User: This site on 7,8-dihydroneopterin aldolase from Chloroflexota is mostly helical, with small hydrophobic side chains lying among charged ones. How can a nanobody cover the nonpolar patches while accommodating the charges beside them?

Target: MSDKIVITGLQFHMPIGVSAAEREVGQRLRVDMEVSLDLSRAGASDVLEDTVSYAELVDTVLAVAAEMQPRLVEHLAERLAEAILARFPVEQVWLRLLKTPPPLPAAIEAAGVEIVRNA

Starting nanobody: QVQLVESGGGLVQAGGSLKVSCAASGRISSRTMMAWFRQAPGKEREFVSGILLDWLGYYADSVKGRFTISRDNTKNTVSLQMDSLKPEDTAVYYCAARTRRRSDFTSPSNYDYWGQGTQVTVSS

Model: It needs to match both shape and polarity, since burying a charge without a partner is costly. Every structure and binding effect here comes from computation, not measurement. Numbering runs sequentially along each chain, without an antibody scheme.

At the start, the binder's CDR2 lies against target residues including A63, V64, A83 and A86, while CDR3 meets the stretch from L85 to P89. Each variant is compared with the template, the best design so far.

User: What does L56S do in the binder's CDR2?

Model: The modelled interaction gets much weaker. Leucine covers target A63 and V64, whereas the serine variant cannot be placed reliably on the target. A small polar side chain probably leaves that hydrophobic patch uncovered.

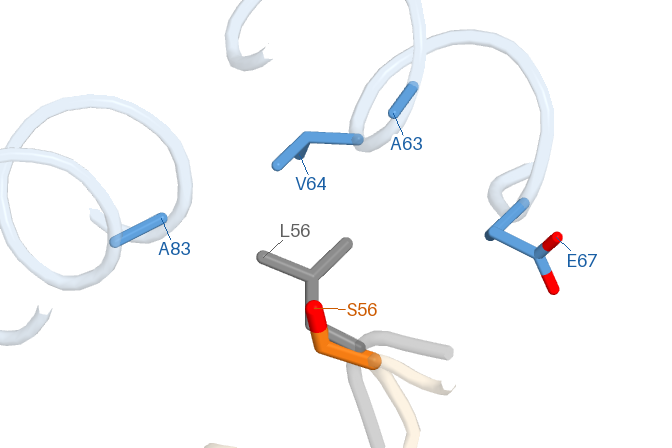
L56S, with the old side chain gray, the new one orange, and target A63, V64, E67 and A83 blue. Only one of the repeated predictions is pictured each time, with dashes for its possible hydrogen bonds; the text follows the consensus of the predictions, so the two can differ.

User: And R100K in CDR3?

Model: It is predicted to be neutral, so the template stays. Neither arginine nor lysine engages the target consistently here, and the positive charge is preserved.

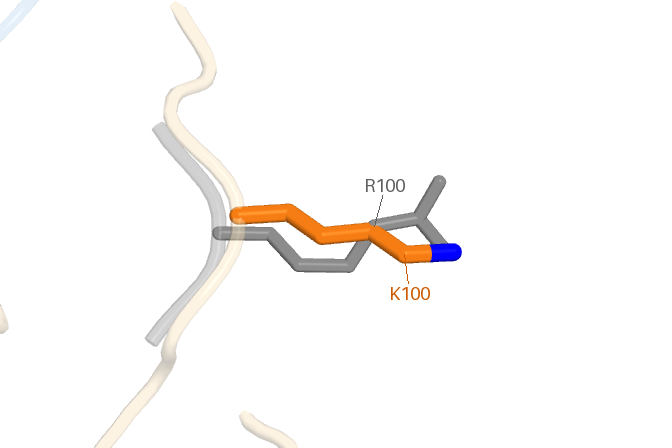
R100K, with no target residue near enough to draw.

User: What about R31I in CDR1?

Model: This edit is computed to be favorable and enters the template. Arginine rests against target A86, while isoleucine makes no lasting contact, so its own interactions don't explain the gain. Elsewhere, binder L52, W55 and L56 pick up target A83, M68 and E67, respectively, although binder L53 leaves A83 and binder R101 stops leaning on target R87. The benefit may come from CDR2 settling differently.

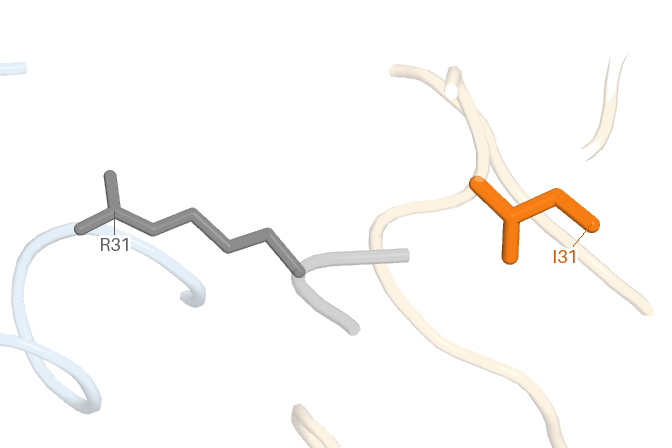
R31I, with the old binder laid onto the new pose and no target residue near enough to draw.

User: How does R102P fare in CDR3?

Model: The modelled interaction gets much stronger, and the template now carries R31I and R102P. The arginine's backbone hydrogen bond to target R87 gives way to proline nestling against target V52 and P89. The ring plausibly suits that nonpolar surface and stiffens the loop. Binder T32 gains a hydrogen bond to the target's A86 backbone and binder W55 one to target E82, while binder R101 loses contacts with target L85, A86 and F88.

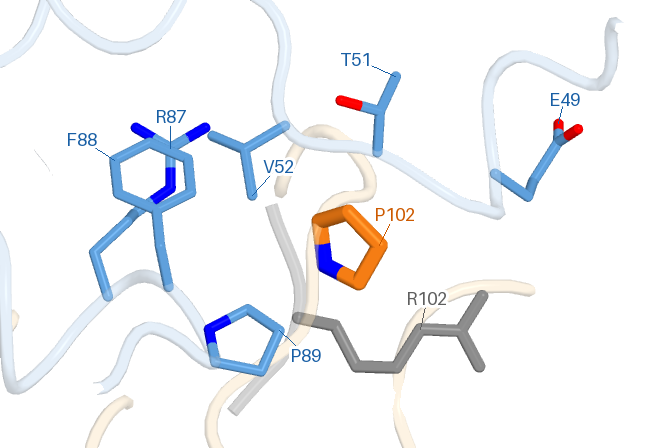
R102P beside target E49, T51, V52, R87, F88 and P89.

User: What does R100K do on this template?

Model: It is predicted to be tolerated, with no real gain, and arginine stays. Binder R100 now hydrogen-bonds to the backbone of target L85, F88 and V90 and lies along A86, F88 and P89. Lysine retains the L85 bond and similar packing, so a long, positively charged side chain seems sufficient.

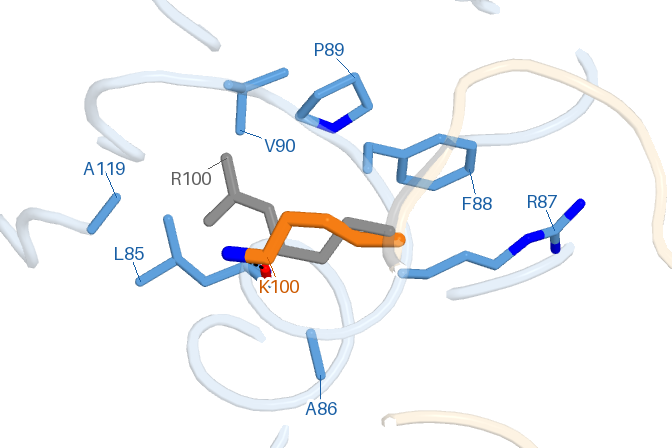
R100K beside the target stretch from L85 to V90, and A119.

User: And R100T?

Model: That is expected to hurt badly. Threonine holds none of arginine's contacts, presumably because it is too short to reach the target loop. Binder T32 and W55 also lose their hydrogen bonds to target A86 and E82. New contacts from binder Y58 and R101 to target R87 apparently cannot compensate.

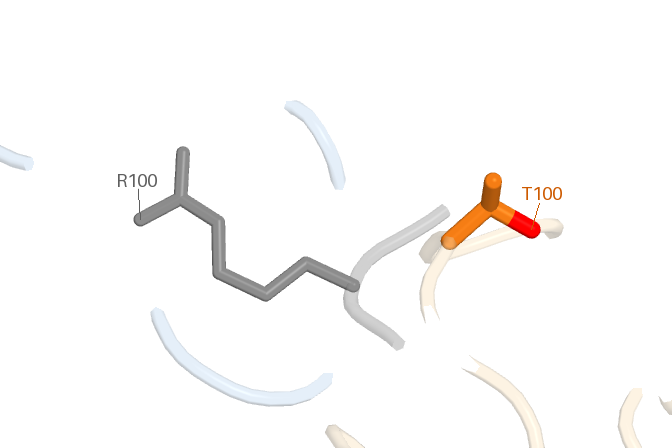
R100T, with the old binder laid onto the new pose and no target residue near enough to draw.

User: What happens with F105D in CDR3?

Model: It is predicted to be strongly deleterious. Phenylalanine lies against target R87, and aspartate forms a salt bridge with it instead. Meanwhile, binder R100 loses its bonds to the target's F88 and V90 backbone, and binder P102 leaves target P89. An exposed ion pair is probably a poor substitute for a ring that both covers the arginine and supports the loop.

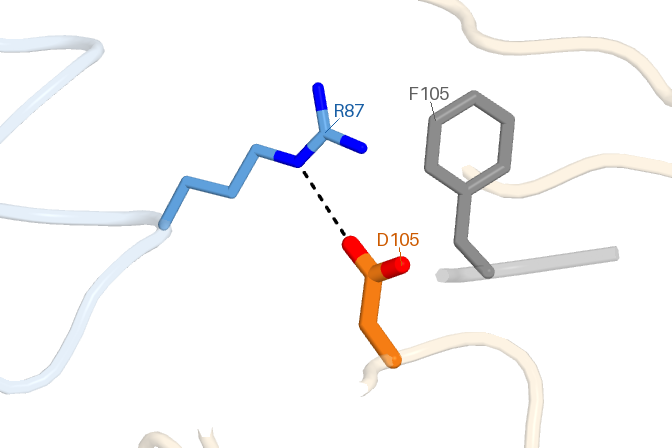
F105D beside target R87.

User: What about Y58R in CDR2?

Model: The modelled interaction is essentially unchanged, and tyrosine stays. Both side chains touch target A63. Arginine adds a salt bridge to target D59 but also brings its charge near target R87, so attraction and repulsion may cancel.

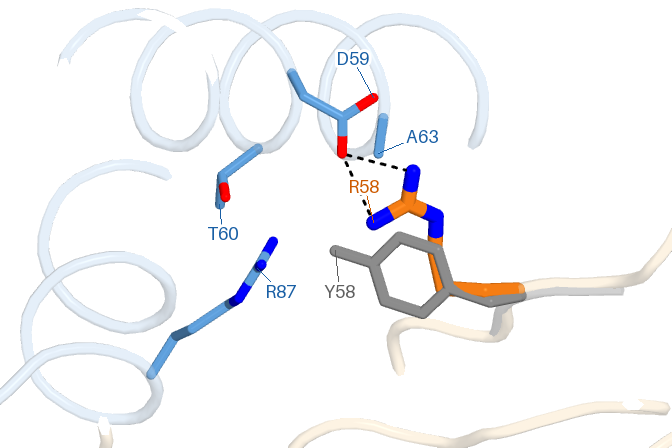
Y58R beside target D59, T60, A63 and R87.

User: How about the binder's L52Q?

Model: It is computed to be highly unfavorable. Leucine fits against target A83, A86 and R87, while glutamine only grazes A86 and R87, and the binder shifts. Hydrogen bonds from binder T32 and W55 disappear, though others form from binder G57 and S103. A polar amide seems ill suited to this alanine-lined surface.

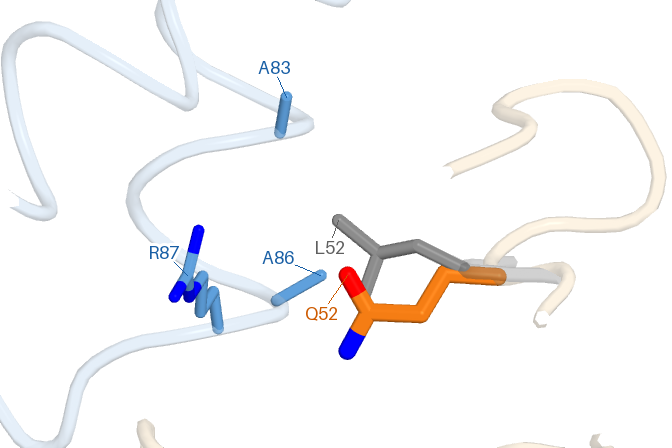
L52Q beside target A83, A86 and R87.

User: What does G57T do in CDR2?

Model: It is predicted to be advantageous and joins R31I and R102P in the template. Glycine only brushes target E67, whereas threonine hydrogen-bonds to it through both backbone and side chain. Binder S103 also gains a backbone hydrogen bond to target R87. The hydroxyl is a natural partner for glutamate, and replacing glycine may steady the loop.

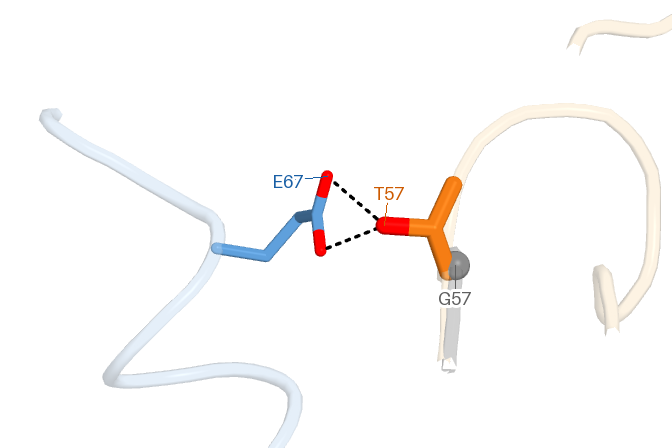
G57T beside target E67.

User: And the binder's L56R?

Model: This edit is expected to hurt severely. Leucine contacts target A63, V64 and E67, but with arginine no dependable binding arrangement emerges. Despite the nearby glutamate, a bulky charged group probably fits poorly over the nonpolar patch.

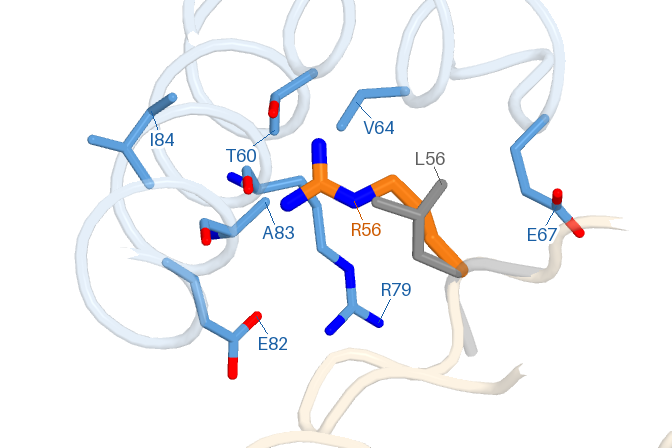
L56R laid onto the earlier design's pose, with target residues including V64, E67, R79 and E82.

User: What about L56I?

Model: The modelled interaction gets far weaker. Isoleucine still meets target A63 and V64 but loses E67. Binder W55 gives up target A83 and its hydrogen bond to E82, touching E67 and M68 instead, and binder S103 loses its bond to target R87. Hydrophobicity alone appears insufficient: branching closer to the backbone may disturb the neighboring tryptophan.

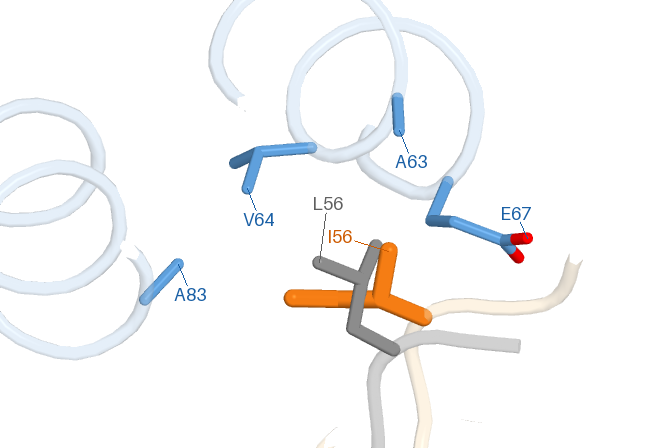
L56I beside target A63, V64, E67 and A83.

User: How does the binder's L53G fare?

Model: It is predicted to be very damaging. Leucine sits against target E82 and A86, and with glycine the binder's placement becomes uncertain. Removing the side chain likely leaves a gap and loosens CDR2.

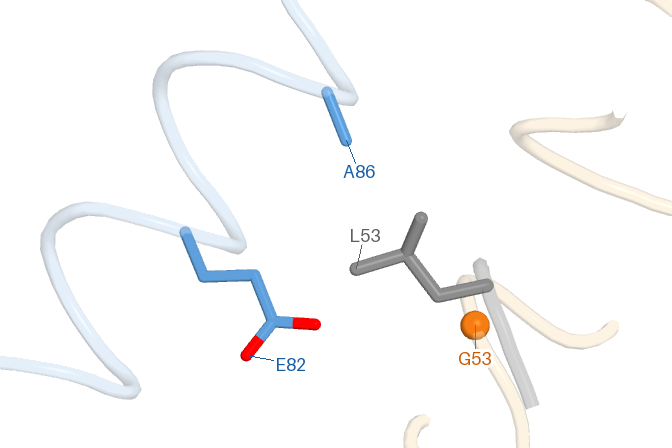
L53G beside target E82 and A86.

User: What happens with R98Q in CDR3?

Model: It is computed to be strongly unfavorable. Arginine sits near the like charge of target R87, and glutamine has no persistent target contact, so that local change doesn't explain the loss. However, binder R100 stops lying against target A86, F88 and P89, while binder R101 moves onto L85, R87 and F88. R98 may help hold CDR3 in shape.

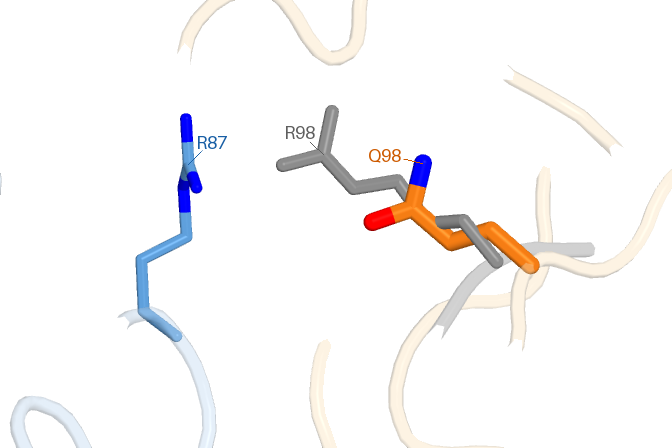
R98Q beside target R87.

User: And the binder's L56K?

Model: It is predicted to be markedly deleterious. In place of leucine's contacts with target A63, V64 and E67, there is no trustworthy model of the complex. Together with serine, arginine and isoleucine, this suggests that the position needs both leucine's nonpolar character and its shape.

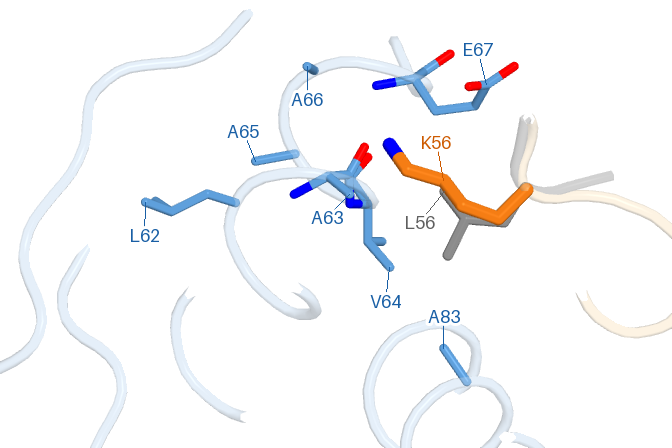
L56K laid onto the earlier design's pose, with target L62 through E67, and A83.

User: Which design comes out best overall?

Model: The one carrying R31I, R102P and G57T. Its modelled interaction is much stronger than the starting nanobody's, and its interface is predicted with confidence.

Final nanobody: QVQLVESGGGLVQAGGSLKVSCAASGRISSITMMAWFRQAPGKEREFVSGILLDWLTYYADSVKGRFTISRDNTKNTVSLQMDSLKPEDTAVYYCAARTRRPSDFTSPSNYDYWGQGTQVTVSS

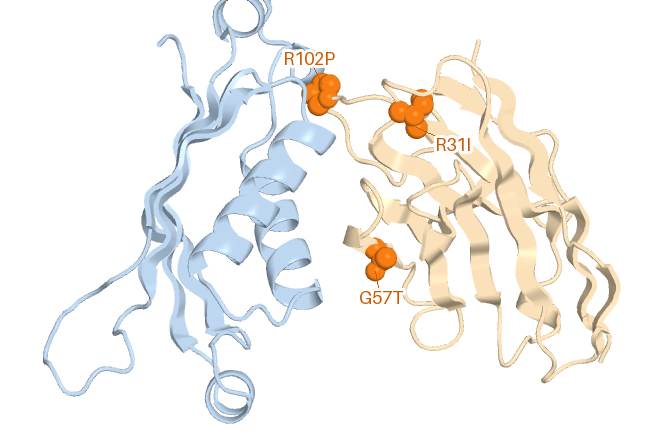
The final complex, with the target pale blue, the binder pale orange, and side chains that differ from the start as orange spheres.

User: So what does this target want from a binder?

Model: The predictions favor a closely fitted hydrophobic CDR2, with leucines at binder positions 52, 53 and 56 covering target A63, V64, A83 and A86. At its edges, binder T57 hydrogen-bonds to target E67, and binder W55, itself never varied, to target E82.

In CDR3, they favor proline at 102 against target V52 and P89, phenylalanine at 105 against target R87, and a long cationic side chain at 100 reaching the target's backbone. Arginine at 98 and isoleucine at 31 are also preferred, probably for indirect reasons, while position 58 accepts tyrosine or arginine.

They argue against shrinking or rebranching the CDR2 leucines, making them polar, or shortening position 100. Nor do they reward trading close packing for a salt bridge, or removing a like charge without considering the loop it may support.